# Editing a nanobody against a Roseateles PEP-CTERM protein

The target was a PEP-CTERM protein-sorting domain-containing protein from Roseateles, and the binder was a 122-residue nanobody. Every structure and binding outcome here was computed, not measured.

Target sequence: MKKPMQRLAVAGLGLVLSASAAWADAPLLQEGFDGTGLPAGWTVANFSTSPASEGWFRPVSPADTFAAESGAAESYIASSVFTGATDAGGNPMGRIDTMLATAVVSMAEATTLTFSTRTVSGNAYGESLRIGAIVAGSFVELMTINPSLAVGAFPEQWTTYSVTLAAQGEDISGRYYFEYVVPDASVAGNFIGLDSVSVTVSPVPEPTGALLMLSGGALLLAWRRRATRA

Starting nanobody: QVQLQESGGGSVQPGGSLTLSCAASGYTDGIILSGWFRQAPGKENEGVAAIEPPSGRTTYADSVKGRFTISRDNAKDTVYLRMNSLKPEDTAIYYCASRKTYVRRDNFWDYWGQGTQVTVSS

Modelled complex:
């Protein structure tokens, strides 16, 4: 009998495991904005003072802002302080509040939203982005990037974030949303981009067995190996 | 590039009317905002009126509300400023401007005309 230990001996560090082979979670939604306009089933609303547009839009001049994270330069969706009120000199003013919501996805199980966002380089204005979900008609706030609108704190390079919504129960579906909020556009806000949005079912960790196979806490590799060995 | 040319300036008596025109030429696709500015002698440049070509929404300075009307003829790529009930304090060089980007910068307006003089004197 040959020692099978070599397959498990690497487990001392989740080598395991490039659990890369156990990618069980086909995305419920994956959007790189490679088409035109708003993706199918997505919605947008503009709650700004004196709304001037849909609120979220495809970039018109990506050379003047930034290129998409991947693909064609204009293959992302954006929001800006110019989606609301301006004074006679064209200066943004008032509240900006623009919401973009994904197509409907199942939220029966726990799900993870992943997305990338950024603002323009050298931005002299603070930016903020709220992330949440709409579940059975109710709003659930999950995350806010730079809630204080500190200048320089919002990423000026494409940066990826993730947020998890707990299981909402059998037959429950909903939407994830992104909300660009600037309480006073005369002193804050400029232009942000959103790209590489996906929603996956979150893995359910096997509590004790997976933890014992991991020396550094609950590593994803152990969960994926557990899932494949059932 | 976009090139802007104002016309319609001149001299009028108080209470008179003028209509300024701003003709745009060159690559005008994607203009999201057009506007009029004025600079009186010894004063800073000030915004007078703006129009958003996609929506048609207009905005006015408080000093001209009810007297001035901005409008756009999409077929001619021309923006108008109809000025009624003119006062001596409306005397200024009037400039048109346009913008193609949703990004704020130090200079919020991408293109400017050369200006046209409006003089209101008794």
């Amino acid at each position: 009998m040959k020692k099978p230990m070599q397959r498990l001996a690497v487990a001392g560090l989740g080598l395991v495991l490039s659990a890369s082979a156990a990618w069980a979670d086909a995305p419920l939604l994956q959007e790189g904005f490679d088409g035109t306009g708003l993706p199918a089933g997505w919605t947008v609303a503009n709650f700004s003072t004196s709304p001037a547009s849909e609120g979220w839009f495809r970039p018109v001049s990506p050379a003047d802002t930034f290129a998409a994270e991947s693909g064609a330069a204009e293959s992302y969706i954006a929001s800006s302080v110019f989606t609301g009120a301006t004074d006679a000199g064209g200066n943004p003013m008032g509240r900006i509040d623009t919401m973009l919501a994904t197509a409907v996805v199942s939220m029966a199980e726990a799900t993870t939203l992943t997305f990338s966002t950024r603002t323009v380089s050298g931005n002299a204005y603070g930016e903020s982005l709220r992330i949440g979900a709409i579940v059975a008609g109710s709003f659930v706030e999950l995350m806010t990037i730079n809630p204080s609108l500190a200048v320089g704190a919002f990423p000026e390079q494409w940066t990826t974030y993730s947020v998890t919504l707990a299981a909402q129960g059998e037959d429950i579906s909903g939407r994830y949303y992104f909300e660009y909020v600037v309480p006073d556009a005369s002193v804050a806000g400029n232009f942000i981009g959103l790209d590489s949005v996906s929603v996956t079912v979150s893995p359910v960790p096997e509590p004790t067995g997976a933890l014992l196979m991991l020396s550094g806490g609950a590593l994803l590799l152990a969960w994926r190996r557990r899932a494949t060995r059932a | 590039q976009v090139q802007l040319q104002e016309s319609g300036g001149g001299s009028v008596q108080p209470g008179g009317s003028l209509t300024l025109s701003c003709a745009a030429s060159g690559y005008t696709d994607g203009i999201i905002l057009s506007g009029w500015f004025r600079q009186a002698p010894g004063k800073e440049n000030e915004g007078v009126a703006a129009i958003e070509p996609p929506s048609g929404r207009t905005t006015y300075a408080d000093s001209v509300k009810g007297r001035f009307t901005i409008s756009r003829d999409n077929a001619k790529d021309t923006v108008y400023l109809r000025m009624n009930s003119l006062k001596p304090e409306d005397t200024a060089i009037y400039y048109c401007a346009s913008r193609k980007t949703y990004v704020r910068r130090d200079n919020f307006w991408d293109y400017w005309g050369q200006g046209t003089q409006v003089t209101v004197s008794s």

Residues are numbered sequentially along each chain, not by an antibody scheme.

The starting design sat mostly on target loops, with CDR3 supplying most contacts. Its Tyr102 lay against the target's Phe57, Phe82 and Phe191, and its Val103 against Thr65 and Phe191. Binder Arg104 hydrogen-bonded to the target backbone at Ala185, Ala188 and Gly189. The target loop from Asp87 to Asn91 met the binder's Phe37, Thr59, Phe108 and Trp109, while Arg57 in CDR2 reached target Ser50, Ala52 and Gly84.

Each variant was built on the best design so far, called the current lead, and compared with it. All edits are to the binder.

1. The variant with Pro54→Ala and Arg99→Lys was predicted to be an improved binder. Position 54, in CDR2, had no lasting target contact with either side chain. In CDR3, Lys99 kept the positive charge and lay against target Phe82, as arginine had. Elsewhere, binder Ile32 gained contact with Phe82, and binder Thr101 with target Asp64. The extra packing may have helped, but neither edit can be credited alone. Both were carried forward.

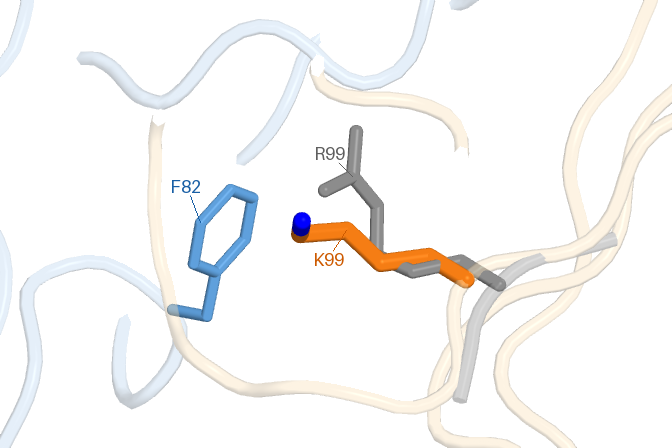
Arg99→Lys beside target Phe82, with the old side chain gray, the new one orange and target residues blue. These views use one predicted model apiece and draw its polar contacts as dashes; the text goes by what most predictions agree on, which may be fewer bonds.

2. For Thr101→Tyr in CDR3, the computed outcome was a loss against the current lead. Threonine had touched target Asp64, and the larger tyrosine reached Ser61 as well. However, binder Phe108 lost its contact with target Asn91. A bulky ring beside these polar residues may have shifted CDR3, so a longer reach need not mean a better fit. Thr101 stayed.

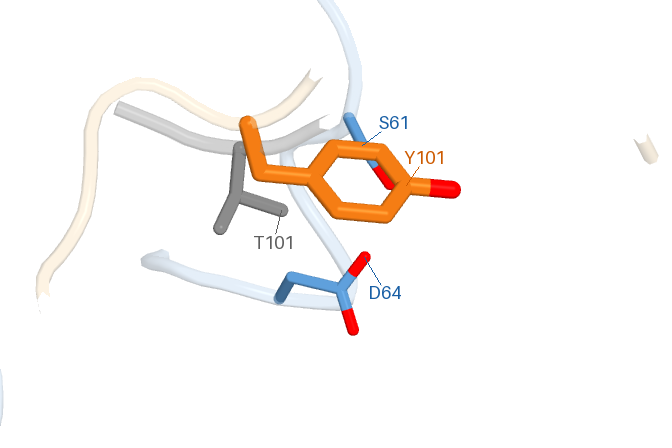
Thr101→Tyr with target Ser61 and Asp64.

3. Introduced into the current lead, Asp29→His and Arg104→Asn produced a large predicted loss in binding. No reliable bound arrangement emerged. Asp29, in CDR1, had made no regular contact. Arg104 had lain against target Pro92, Tyr125 and Asn190, hydrogen-bonding to Tyr125 and the backbone of Ala185, Ser186, Ala188 and Gly189. Asparagine is too short to span such a network, making it the likelier cause, though it was not tested alone. Both edits were dropped.

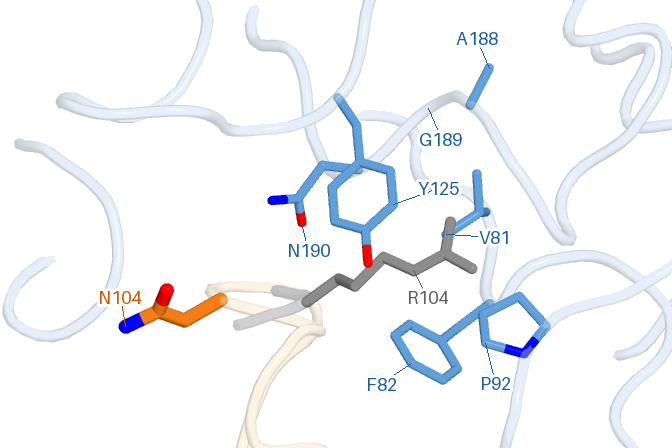
Arg104→Asn among target Val81, Phe82, Pro92, Tyr125, Ala188, Gly189 and Asn190.

4. With Leu33→Ile in CDR1, the modelled association deteriorated sharply. Leucine had rested on target Gly90, whereas the isoleucine variant could not be placed with confidence. The two side chains are equally large and both hydrophobic, but isoleucine branches closer to the backbone. Shape therefore seems to matter here, either against the target loop or within the nanobody itself. Leu33 was retained.

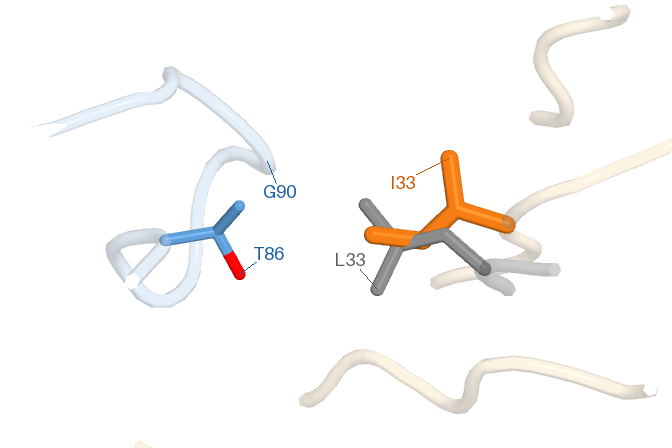
Leu33→Ile near target Thr86 and Gly90.

5. The variant combining Leu33→Lys and Arg105→Ser behaved as a severely compromised binder in the prediction. Its position on the target was uncertain. Lysine put a charge where leucine had met target Gly90, while serine replaced a CDR3 arginine that only grazed target Asp64. Given the isoleucine result, losing leucine was a plausible cause, although Ser105 may have contributed. The current lead was unchanged.

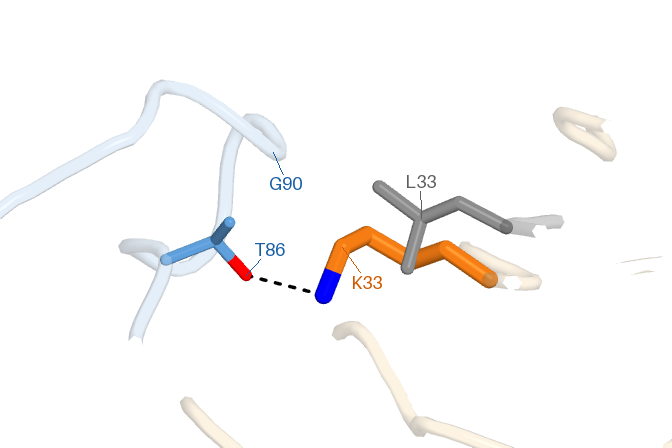
Leu33→Lys near target Thr86 and Gly90.

6. The predicted outcome for Leu33→His, Thr59→Ile and Tyr102→Phe together was a large loss. No dependable complex was obtained. Besides replacing the leucine on target Gly90, the edits removed hydroxyls from Thr59, which had touched target Asp87 and Ala88, and from Tyr102, which had lain against target Phe57, Ser80, Phe82 and Phe191. Since changing Leu33 alone had been enough to cause such a loss, this variant said little about the other two positions. None of the edits was kept.

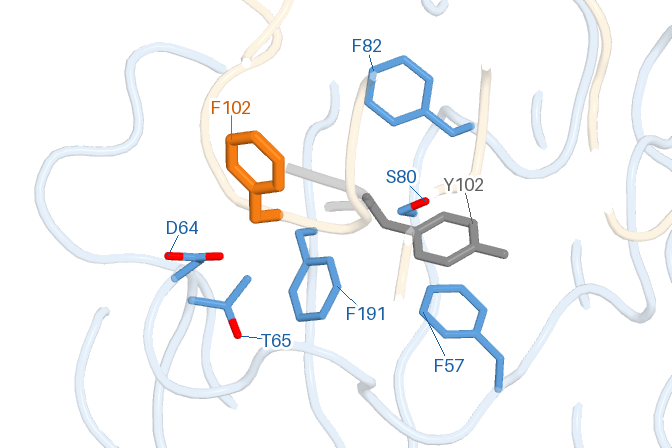
Tyr102→Phe with target Phe57, Asp64, Thr65, Ser80, Phe82 and Phe191.

7. Added to the current lead, Thr101→Ser, Arg105→Gly and Trp109→Phe produced a gain in predicted binding. All three lay in CDR3. Ser101 and Gly105 gave up their predecessors' contacts with target Asp64. Phe109 still met target Gly90 but lost tryptophan's packing and backbone hydrogen bond at Gly89. The contacts, which only shrank, do not explain the gain; smaller side chains may have let the loop settle more comfortably. All three edits entered the lead.

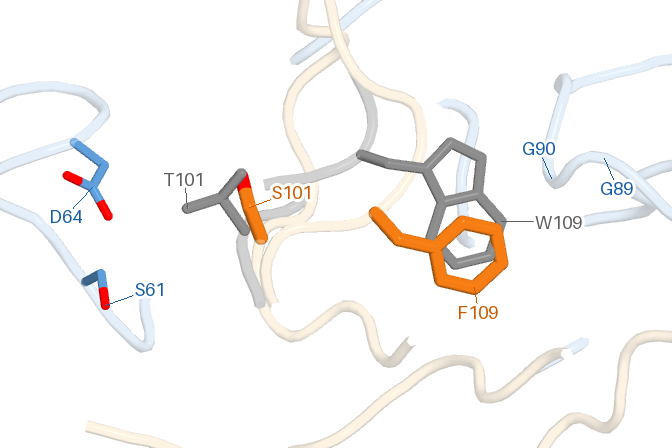
Trp109→Phe and Thr101→Ser with target Ser61, Asp64, Gly89 and Gly90.

8. With Arg57→His and Tyr102→Leu, the computed association became much weaker. The variant found no convincing placement. Arg57 had hydrogen-bonded to the target backbone at Ser50 and Pro51, which the shorter histidine might not reach. Leucine remained hydrophobic but lacked the flat ring that Tyr102 had set against the target's three phenylalanines. Either change could have been responsible, and both were discarded.

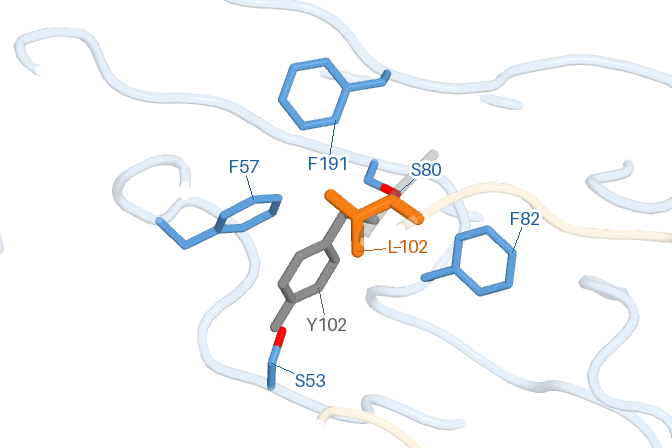
Tyr102→Leu, overlaid on the current lead's pose, with target Ser53, Phe57, Ser80, Phe82 and Phe191.

9. The variant carrying Tyr102→Gln and Phe108→Tyr was modelled as a poorer binder. Gln102 kept its backbone hydrogen bond to target Ser80 and still touched Phe57 and Phe191, but it no longer packed against Ser80 or Phe82. Tyr108 lost phenylalanine's contact with target Asn91. Binder Val103 also let go of target Val120, although Arg104 picked up target Val81. A polar amide probably suited the aromatic patch less well than a ring, but the two effects could not be separated. The current lead stood.

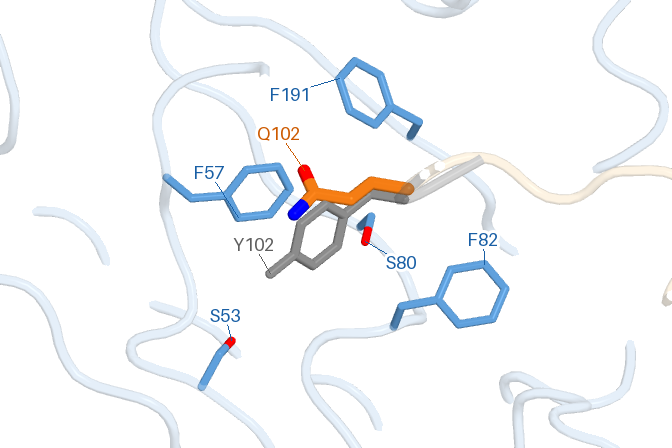
Tyr102→Gln with target Ser53, Phe57, Ser80, Phe82 and Phe191.

10. For Phe108→Pro alone, the predicted binding outcome was a gain. Phenylalanine had leaned on target Asn91, whereas proline sat against Gly90. Binder Leu33 additionally reached target Thr86, and Arg104 reached target Val81. Glycine has no side chain, so a compact partner can approach its backbone closely, and removing the large ring may have allowed a snugger fit around this loop. Pro108 was carried forward.

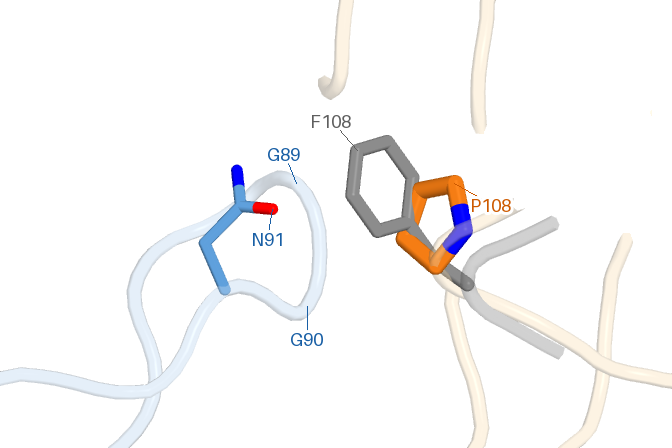
Phe108→Pro beside target Gly89, Gly90 and Asn91.

11. Built into the current lead, Val103→Phe, Arg104→Val and Pro108→Leu produced a steep fall in expected binding. The complex could not be modelled confidently. Val103 had fitted among target Thr65, Val120 and Phe191, where a ring might be crowded. Valine at 104 could not supply arginine's side-chain hydrogen bonds, and Leu108 added bulk beside target Gly90. Any of these could have hurt, and all were dropped.

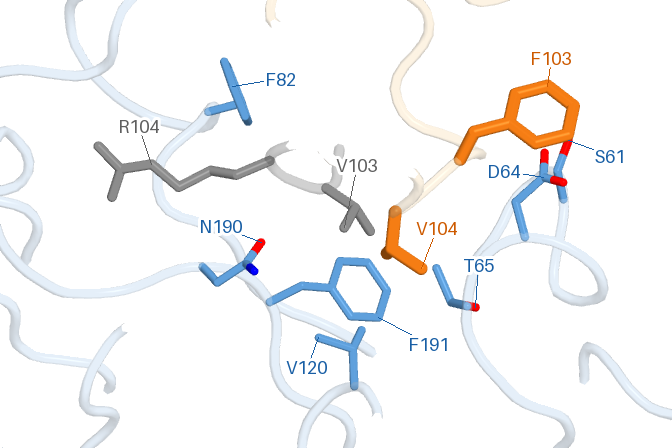
Arg104→Val and Val103→Phe, overlaid on the current lead's pose, with target Ser61, Asp64, Thr65, Phe82, Val120, Asn190 and Phe191.

12. With Asn107→Glu in CDR3, the predicted association seemed to hold. Neither residue made lasting contact with the target, which probably explains why the added negative charge mattered little. Neighboring Pro108 lost its contact with target Gly90 at no evident cost, suggesting that this contact alone was not the source of proline's benefit. The lead kept Asn107.

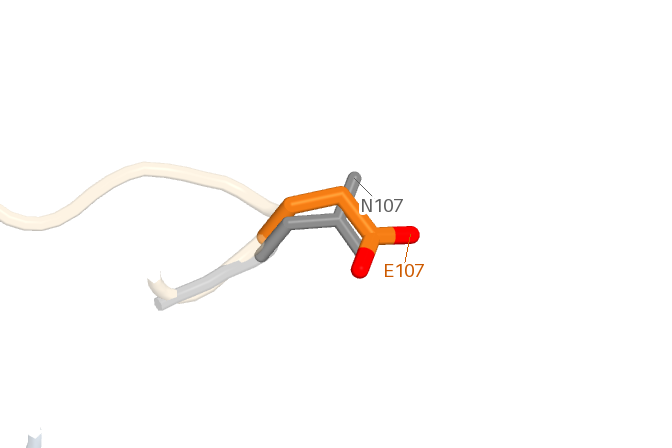
Asn107→Glu, with no target residue close enough to be drawn.

13. Variant Asp106→Pro behaved in the model as a binder equivalent to the current lead. This CDR3 position stayed clear of the target before and after, though binder Arg104 lost its contact with target Val81. The loop apparently tolerated both the loss of a charge and proline's backbone restriction. The edit was not adopted.

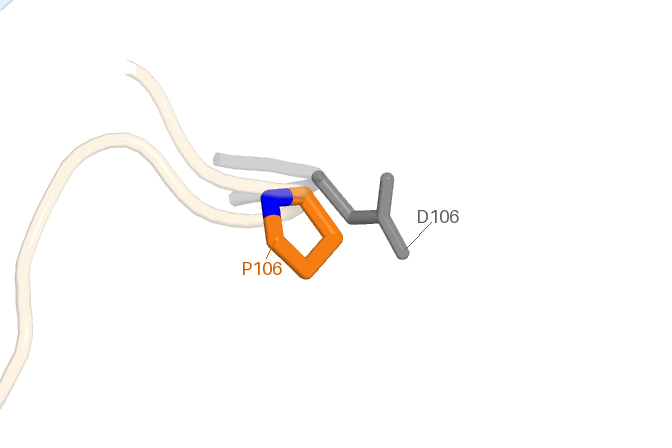
Asp106→Pro, with no target residue near enough to show.

14. The computed outcome for Glu52→Asp, Arg57→Tyr and Phe109→Tyr was a wash. In CDR2, the shorter Asp52 only brushed target Ala52, against which glutamate had packed. Tyr57 still touched target Ser50, trading arginine's backbone hydrogen bonds at Ser50 and Pro51 for a bond to Ser50 itself. Tyr109 met target Gly90 as phenylalanine had. Arginine was thus not essential at 57 in this combination, although small opposing effects may have cancelled. The lead remained as it was.

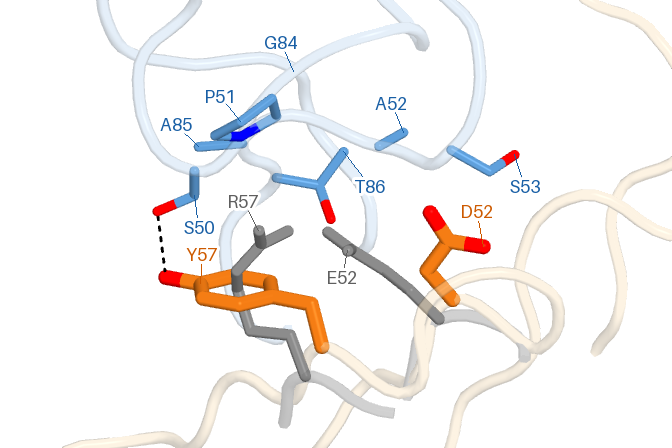
Arg57→Tyr and Glu52→Asp with target Ser50, Pro51, Ala52, Ser53, Gly84, Ala85 and Thr86.

15. Placed in the current lead, Ser101→Ala, Tyr102→Trp and Pro108→Leu produced a large drop in predicted binding. No trustworthy bound structure resulted. Ser101 had made only glancing contact with target Phe82. Tryptophan may have been too large for tyrosine's place among the target's phenylalanines, but Leu108, replacing the proline on target Gly90, was also a suspect, having appeared in another large loss. None of these edits was retained.

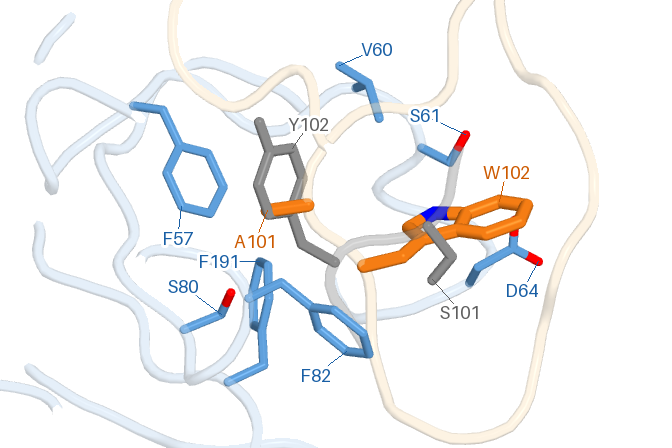
Tyr102→Trp and Ser101→Ala with target Phe57, Val60, Ser61, Asp64, Ser80, Phe82 and Phe191.

16. With Glu52→Pro and Thr58→Ala in CDR2, the modelled association improved. Pro52 lay against target Ala52 as glutamate had, now offering a nonpolar ring to its methyl group. Position 58 made no persistent contact in either form. Next to it, binder Thr59 gained a hydrogen bond to the backbone of target Asp87 and lost contact with Ala88. The pair may have reshaped CDR2 favorably, though neither edit was tested alone. Both were carried forward.

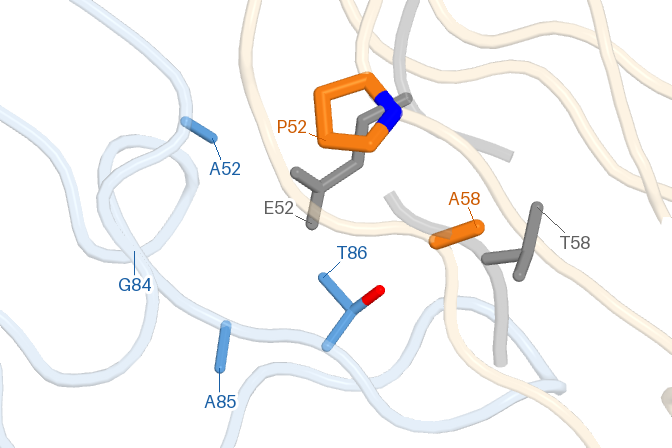
Glu52→Pro and Thr58→Ala with target Ala52, Gly84, Ala85 and Thr86.

17. Variant Pro108→Thr was predicted to bind about as well as the current lead. Threonine rested on target Gly90 just as proline had. This suggested that compactness mattered more here than proline's rigidity, consistent with the poorer results for phenylalanine and for the combinations containing tyrosine or leucine. Pro108 stayed.

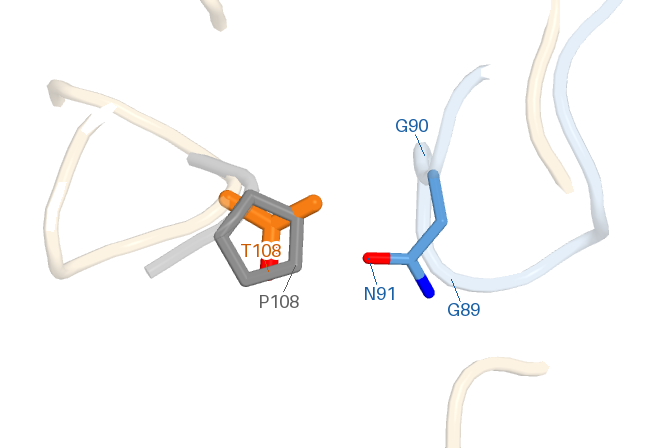
Pro108→Thr beside target Gly89, Gly90 and Asn91.

The best design overall was variant 16, with a confidently modelled interface and far better predicted binding than the start. It carried Glu52→Pro, Pro54→Ala, Thr58→Ala, Arg99→Lys, Thr101→Ser, Arg105→Gly, Phe108→Pro and Trp109→Phe.

Final nanobody: QVQLQESGGGSVQPGGSLTLSCAASGYTDGIILSGWFRQAPGKENEGVAAIPPASGRATYADSVKGRFTISRDNAKDTVYLRMNSLKPEDTAIYYCASKKSYVRGDNPFDYWGQGTQVTVSS

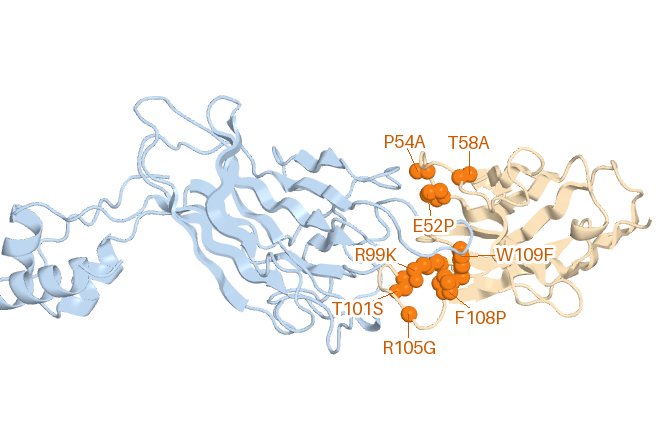
The whole final complex, with the target pale blue, the binder pale orange and side chains that differ from the start shown as orange spheres.

For this target, the predictions favor a CDR3 core of Tyr102, Val103 and Arg104. Tyrosine offers a ring to the aromatic patch around target Phe57 and Phe191, valine fits among Thr65, Val120 and Phe191, and arginine reaches the backbone at Ala185, Ala188 and Gly189. Every variant that altered this core fared worse, though always with other edits present. Binder Ile32 and Lys99 add packing against target Phe82.

Along the target loop from Thr86 to Gly90, the predictions favor leucine at binder position 33, a compact proline or threonine at 108, and Phe109, with tyrosine apparently tolerated there. Binder Thr59 supplies hydrogen bonds to the loop's backbone, and Pro52 provides a nonpolar partner for target Ala52. Positions 106 and 107 appear permissive. The predictions argue against replacing Leu33, even with isoleucine, against shortening Arg104, and against bulky side chains at 101 or 108.